A helix-borne tyrosine, offering a ring for packing and a hydroxyl for hydrogen bonds, marks this site on the lysozyme inhibitor LprI-like N-terminal domain-containing protein from the Bacteroidota/Chlorobiota group. The binder is an antibody Fv. All structures and outcomes here are computed, not measured.

Target: MKLVFIALFCFSLNAVAQTQTELNQDAYAEFAEADKELNNVYQNILKTYKSDSQFISKLKSTQRIWIEFRNAELEMKFPRKDKSYYGSSYPMCKALYLKELTEERTKKLKVWLSGIQEGDVCQGSVKSV

Starting design: VH: QVQLQESGAGLVKPSETLSLTCGVAGGFIFNQKYSWIRQPPGKGLEWIGEIRYPYLTNYNPSLKSRVTISVDTSKSQFSLKLSSVTAADTAVYYCARAKQLQSPYSYLAYWGQGTLVTVSS VL: DIQMTQSPSILSASVGDRVTITCRASQSDIINLAWYQQKPGKAPTLVIYDANDRYSGVPSRFSGTESGTEFTLTISSLQPDDFATYYCQQYDDDRLTFGQGTKLEIK

Computed backbone of the complex, before any changes:
């Protein structure tokens, strides 16, 4: 008879399921990390290009406009005034959409940090490597 | 246009909890940074802490053990609780936020008018 | 922690004077600094942000500059409405740190 048993070491560490509240918080944390990376990239560009006052002026104004655009994109995606219409996953969906937009912007701005090859006729304000 | 207004009891007894709310009108609330600042009579400005709506709080280390900042989205309000107050907590309390969030960095473009809270027996 | 040391504590001046108020950061590479004006019994109001950008509606006689760790608020021709207390505030990290203030008084 070996009963042994058994059963005792199941995978007790695995989360069986996250609550929607936990999913909402996790999605916001992912967005907050993406937003932090964008702002680190933005601040590094400000520091790297500090002596180019015309570029810095345009970068600042463009980023302010882009932040307004990001918020407007969110309003376009979730336009209903009564937000309870969207259900309990709404905070998660907002955060994931903002994360997507934010990562796209970061990728665009990183070009100013990595630079491009000298002689590119479309170089503009981007530094040479 | 964002408008902010503080409200709450103007007199608090020592060892009790100071509790204030800031009503928010206008503007986009999600992912915005809302701050509490205080000014003791005749003294300078002291940052108490902030909430980046809805989940991220950051507090002045000197006050951290006594401070809670929270939001009630159904009322468009955010609040400050400061526990175990003493006479040293007597100050004008302001709520404030930036015009736009450039996370993690913000200047304070919108301020409430301030409310005096006196800690006295 | 980034500390902001403001000077002078009190500045006496006359209408028409050019005045400067300085704020020194305890760390290098600070670029995010604001200046606020506060009149007695009133909330602070934003004057300068990002070290040298005037906020909307602020008269052109106000300007901000930076050099190394020093930030300067300049009022080029002092008006009666400019007598107030001025505060600098850094926002280069996740904390708002204020200078201790400069009271600008009529001489």
């Amino acid at each position: 008879m070996k009963l042994v048993f058994i059963a005792l070491f199941c995978f007790s560490l695995n989360a069986v399921a996250q609550t929607q509240t936990e999913l909402n918080q996790d999605a916001y944390a992912e967005f907050a990390e993406a937003d932090k990376e964008l702002n680190n990239v933005y601040q590094n560009i400000l520091k790297t290009y500090k002596s180019d006052s015309q570029f810095i002026s345009k970068l600042k104004s463009t980023q302010r406009i882009w932040i307004e655009f990001r918020n407007a994109e969110l309003e376009m995606k979730f336009p209903r005034k009564d937000k309870s219409y969207y259900g309990s996953s709404y905070p998660m969906c907002k955060a994931l959409y903002l994360k997507e937009l934010t990562e796209e912007r970061t990728k665009k701005l990183k070009v100013w940090l990595s630079g491009i090859q000298e002689g590119d006729v479309c170089q503009g304000s981007v530094k040479s490597v | 246009q964002v408008q902010l207004q503080e409200s709450g009891a103007g007199l608090v007894k020592p060892s009790e909890t100071l509790s204030l709310t800031c009503g928010v009108a206008g503007g986009f609330i999600f992912n915005q940074k809302y701050s509490w600042i205080r000014q003791p009579p005749g003294k300078g400005l002291e940052w108490i802490g902030e909430i980046r709506y809805p989940y991220l709080t950051n507090y002045n280390p000197s006050l951290k053990s006594r401070v809670t900042i929270s939001v009630d989205t159904s009322k468009s309000q955010f609040s400050l609780k400061l526990s175990s107050v003493t006479a040293a907590d007597t100050a004008v309390y302001y709520c404030a936020r930036a015009k736009q969030l450039q996370s993690p960095y913000s200047y304070l473009a919108y301020w409430g008018q301030g409310t005096l809270v006196t800690v006295s027996s | 922690d980034i500390q902001m040391t403001q000077s002078p504590s009190i500045l006496s001046a006359s209408v028409g004077d050019r005045v400067t108020i300085t704020c020194r950061a305890s760390q290098s590479d600070i670029i995010n600094l604001a200046w606020y004006q506060q009149k007695p019994g009133k909330a602070p109001t934003l004057v300068i942000y990002d070290a040298n950008d005037r906020y909307s509606g602020v008269p052109s006689r106000f300007s901000g500059t930076e050099s190394g760790t020093e930030f300067t608020l300049t009022i080029s021709s002092l008006q009666p409405d400019d007598f107030a207390t001025y505060y600098c505030q850094q926002y280069d990290d996740d904390r708002l740190t204020f200078g201790q203030g400069t009271k600008l008084e009529i001489k």

H: and L: mark the binder's heavy and light chains, each numbered sequentially; target residues have no prefix.

## Variant 1: H:54 and L:50

The swaps are P to N at position H:54, which rests against Y28, and D to A at L:50, which forms a salt bridge with R64. For binding, they presumably make the design far inferior to the start. No reliable pose emerges. Losing the charge pair or proline's rigidity could be responsible.

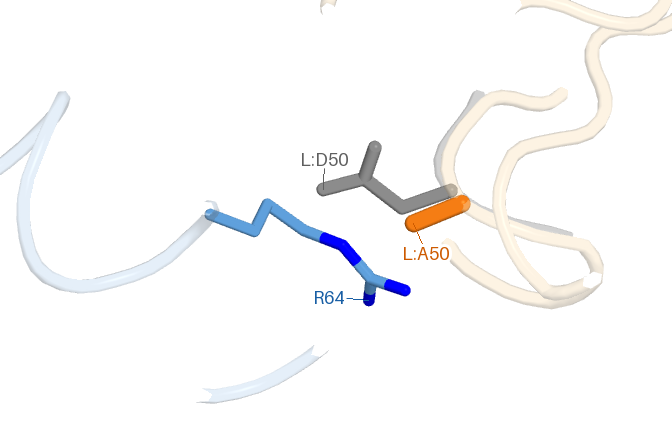
D to A at L:50 beside R64, with the old binder overlaid on the new pose (old side chain gray, new orange, target blue). These views use one predicted model apiece and draw its polar contacts as dashes; some don't hold up in repeat predictions, and the text doesn't count them.

## Variant 2: H:53 and L:31

Y to M at position H:53, which grazes Y28, accompanies I to V at L:31, which contacts L46. Grafting these onto the start leaves its predicted grip about unchanged, and neither is kept. H:M53 hydrogen-bonds to Y28 through its backbone, and L:V31 still meets L46, suggesting that valine can stand in for isoleucine.

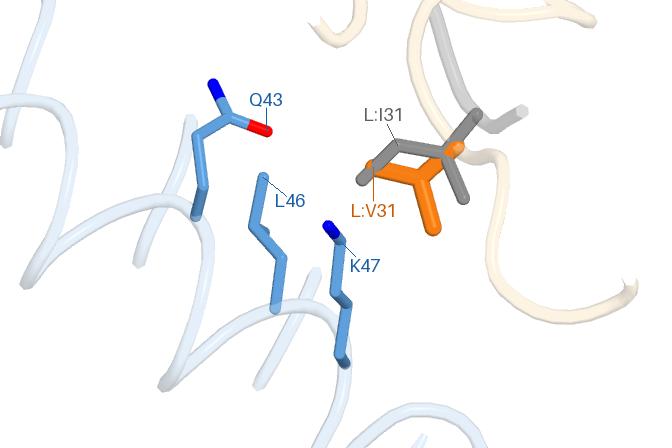
I to V at L:31, with Q43, L46 and K47.

## Variant 3: H:102 and L:52

This variant changes Q to L at position H:102, which lies against I67, and N to W at L:52, which brushes K60. Once both are introduced, the modelled interaction weakens. The pose is too uncertain to show why.

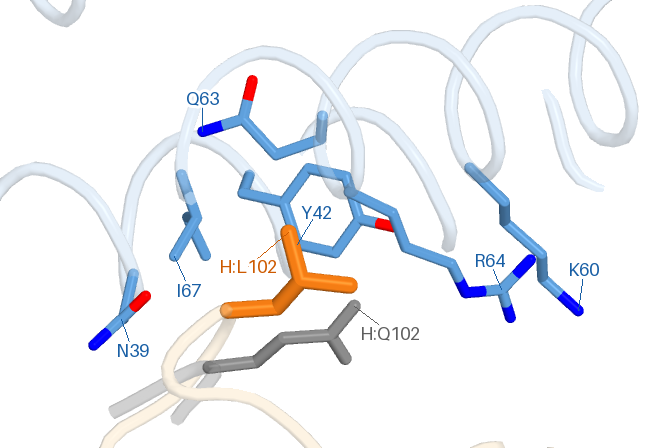
Q to L at H:102, with Y42, Q63 and I67.

## Variant 4: H:30 and H:102

F to L at position H:30 removes a ring touching Y28, L74, K94 and L98, while Q to S at H:102 shortens the side chain against I67. With these included, the binder is expected to underperform the start. Its placement is uncertain, but smaller side chains may fill both spots less well.

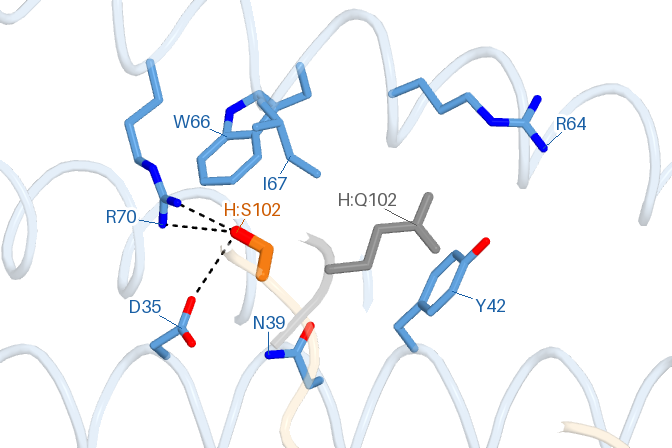
Q to S at H:102, with N39, Y42 and I67.

## Variant 5: H:30 and L:49

F to V at position H:30 removes the same ring, and Y to W at L:49 enlarges a framework residue lying against R64. In the prediction, this variant engages the target far less strongly than the start. There is no dependable pose; valine may be too short for the hydrophobic patch, or tryptophan too bulky.

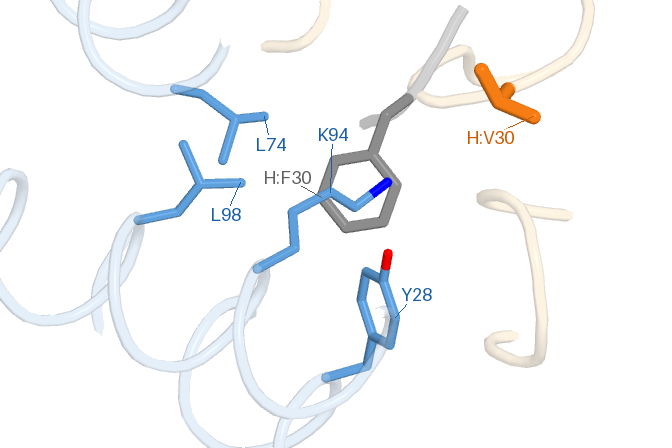
F to V at H:30, with Y28, L74, K94 and L98.

## Variant 6: H:102 and L:31

Q to K at position H:102, against I67, comes with I to F at L:31, against L46. So edited, the binder is predicted to bind far more strongly and becomes the best design so far. L:F31 spans L46 and K47, and L:D29 gains a salt bridge with K47, while H:K102 only grazes Y42 and I67. The ring's broader packing is a plausible cause, though neither swap is tested alone.

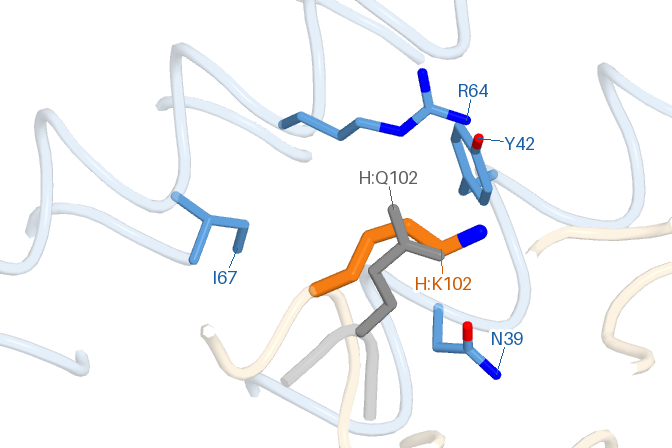
Q to K at H:102, with Y42 and I67.

## Variant 7: H:102 and H:104

The swaps are K to Q at position H:102, lightly touching Y42 and I67, and P to G at H:104, resting on D35 and N39. They presumably leave binding far inferior to that of variant 6. H:Q102 meets L38 and I67 and hydrogen-bonds to Q63, while H:G104 merely brushes N39. The salt bridge from L:D29 to K47 disappears, which may contribute, but the local contacts do not explain so large a drop.

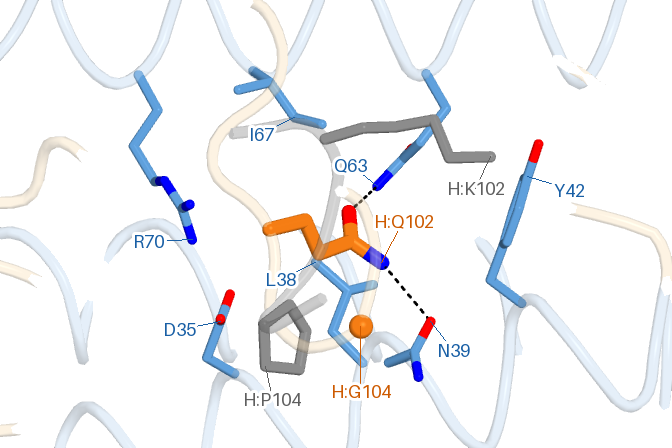
K to Q at H:102 and P to G at H:104, with N39, Q63 and I67.

## Variant 8: H:55 and H:104

Y to G at position H:55 deletes a ring covering N24, Q25, Y28 and P91, and P to G at H:104 again alters the contact with D35 and N39. Grafting these onto variant 6 loosens its predicted grip. H:G55 only skims Q25, and the H:G104 backbone hydrogen-bonds to D35. H:Y53 takes over some of the ring's contacts, perhaps inadequately, and the K47 salt bridge is again lost.

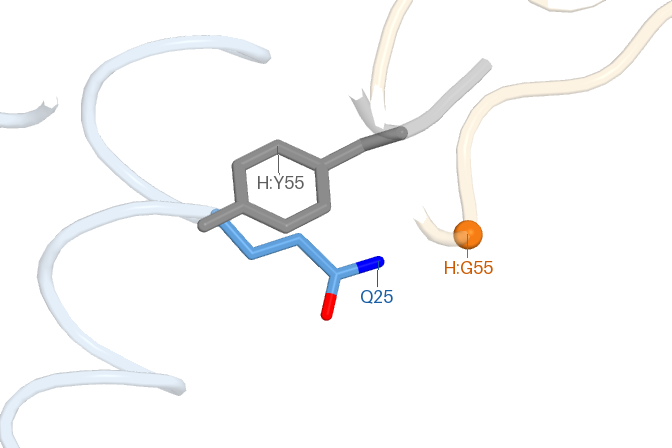
Y to G at H:55 beside Q25, with the old binder overlaid on the new pose.

## Variant 9: H:102, L:51 and L:53

K to Q at position H:102, near Y42 and I67, joins A to V at L:51, which has no stable contact, and D to E at L:53, which pairs with R64. Once these are introduced, the modelled interaction strengthens over variant 6, and all three carry forward. H:Q102 lies against I67, L:V51 stays unengaged, and L:E53 adds packing to its R64 salt bridge. Glutamate's longer reach may help.

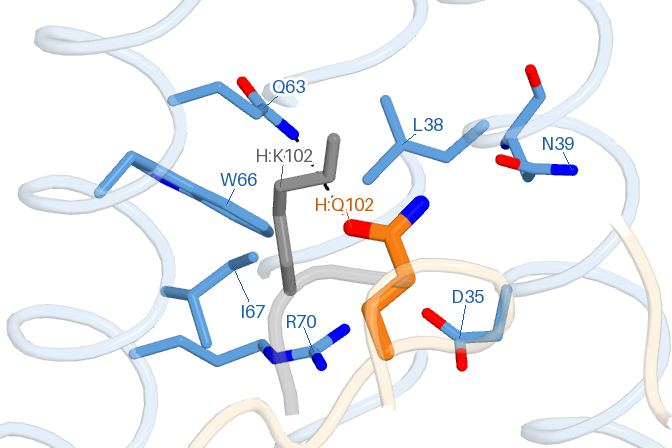
K to Q at H:102, with L38, Q63 and I67.

## Variant 10: H:104 and L:92

P to G at position H:104, resting on N39, is paired with D to Y at L:92, which grazes Q43. With both included, the binder is expected to outbind variant 9 and becomes the best design so far. H:G104 brushes N39 and Q43, and L:Y92 makes no lasting contact, but H:S103 gains packing against D35 and L:F31 against Q43. The benefit may be indirect and context-dependent, since the same glycine appears in two poorer variants.

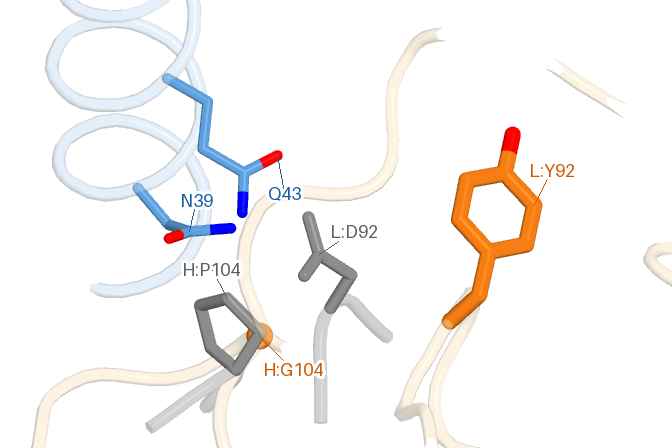
P to G at H:104 and D to Y at L:92, with N39 and Q43.

## Variant 11: H:52 and L:29

R to F at position H:52 replaces a residue that hydrogen-bonds to Y28 and pairs with D35; D to Q at L:29 neutralizes the partner of K47. As modelled, this variant engages the target far less strongly than variant 10. H:F52 meets the target's F31, L:Q29 hardly reaches K47, and the binder shifts, drawing H:F30 off Y28, A95 and L98. The lost salt bridges may have held it in place.

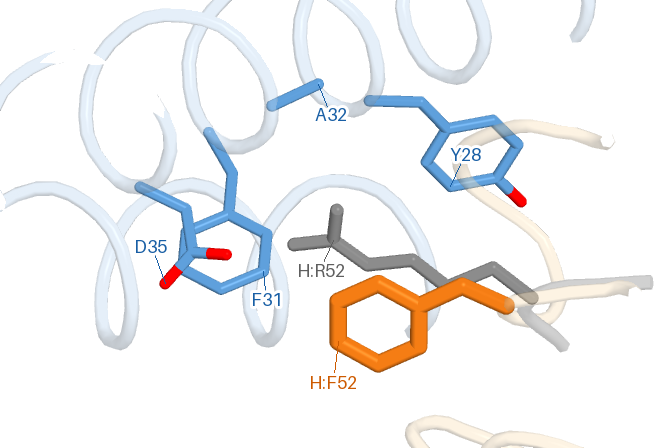
R to F at H:52, with Y28, F31 and D35.

## Variant 12: H:55, H:103 and L:32

Y to K at position H:55 removes the ring on N24, Q25 and Y28. It comes with S to D at H:103, whose backbone hydrogen-bonds to D35 and N39, and N to L at the unengaged L:32. So edited, the binder is predicted to bind far less strongly than variant 10. In a shifted pose, H:K55 has no stable partner, H:D103 meets Y42, L:L32 meets Q43, and H:F30 leaves K94, A95 and L98. Lost ring packing or repulsion from D35 could be responsible.

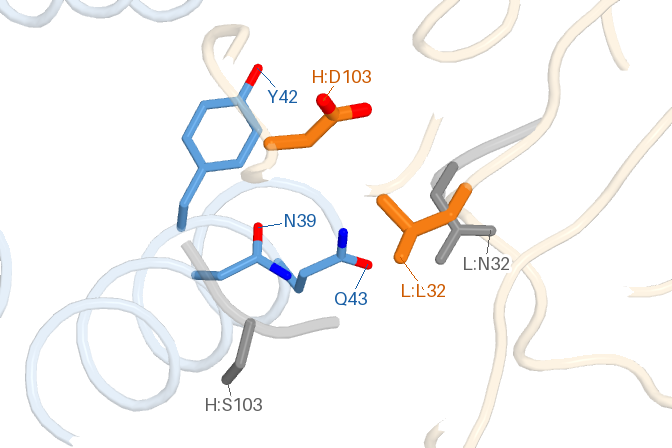
S to D at H:103 and N to L at L:32 near N39, Y42 and Q43, with the old binder overlaid on the new pose.

## Variant 13: H:102 and L:31

The swaps are Q to R at position H:102, against I67, and F to I at L:31, which covers Q43, L46 and K47. They presumably make binding far inferior to that of variant 10. H:R102 lies against Y42, H:Y105 loses its own packing there, and L:I31 has no steady partner. This fits a role for the L:31 ring, although arginine may also displace H:Y105.

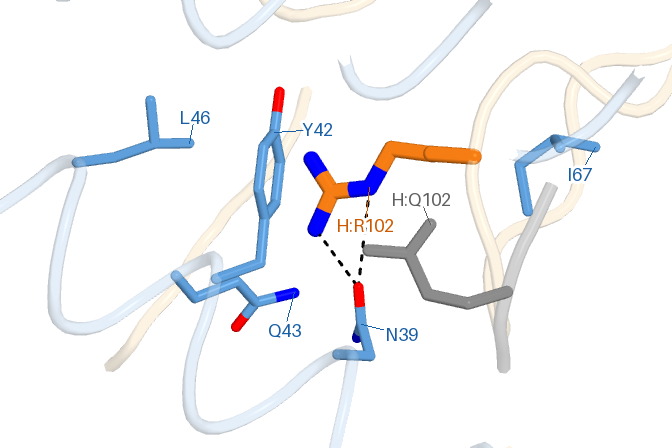
Q to R at H:102 near Y42 and I67, with the old binder overlaid on the new pose.

## Variant 14: H:103 and L:49

S to L at position H:103, backbone-bonded to D35 and N39, accompanies Y to K at L:49, now only brushing R64. Grafting these onto variant 10 loosens its predicted grip. H:L103 trades those hydrogen bonds for packing against L38, N39, Y42 and I67, and L:K49 puts a positive charge near R64. The lost bonds or the repulsion may outweigh the added packing.

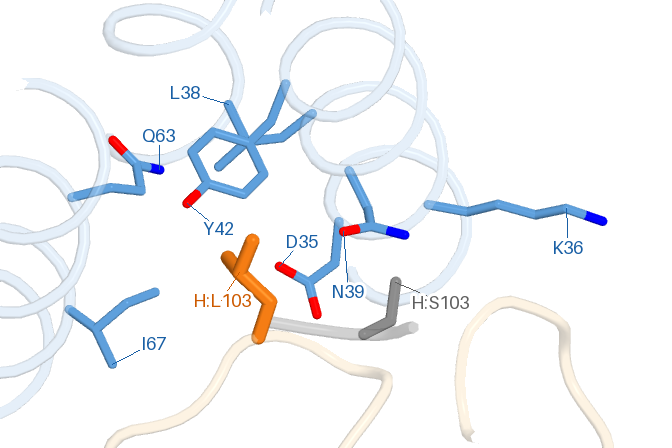
S to L at H:103, with D35, N39, Y42 and I67.

## What the predictions favor

Variant 10 is the best overall, with far better predicted binding than the start. It differs by H:G104, L:F31, L:V51, L:E53 and L:Y92.

Final design: VH: QVQLQESGAGLVKPSETLSLTCGVAGGFIFNQKYSWIRQPPGKGLEWIGEIRYPYLTNYNPSLKSRVTISVDTSKSQFSLKLSSVTAADTAVYYCARAKQLQSGYSYLAYWGQGTLVTVSS VL: DIQMTQSPSILSASVGDRVTITCRASQSDIFNLAWYQQKPGKAPTLVIYDVNERYSGVPSRFSGTESGTEFTLTISSLQPDDFATYYCQQYYDDRLTFGQGTKLEIK

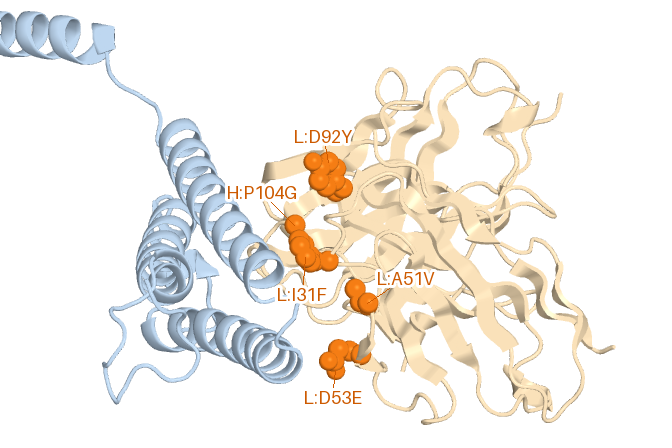
The final complex, with the target pale blue, the binder pale orange and side chains that differ from the start as orange spheres.

Because swaps always come in groups, single-position preferences are inferences. Around Y28, the predictions favor aromatic rings at H:30, reaching L74 and L98, and at H:55, reaching N24 and Q25. Near D35, they favor arginine at H:52 for a salt bridge and a small serine at H:103, whose backbone bonds to D35 and N39. Glutamine at H:102 suits I67, though lysine is tolerated.

On the light chain, they favor a ring at L:31 across L46 and K47, and acids facing basic residues: L:29 toward K47, and L:50 and L:53 toward R64. They disfavor shrinking these rings, neutralizing salt bridges, and placing negative charge near D35 or positive charge near R64.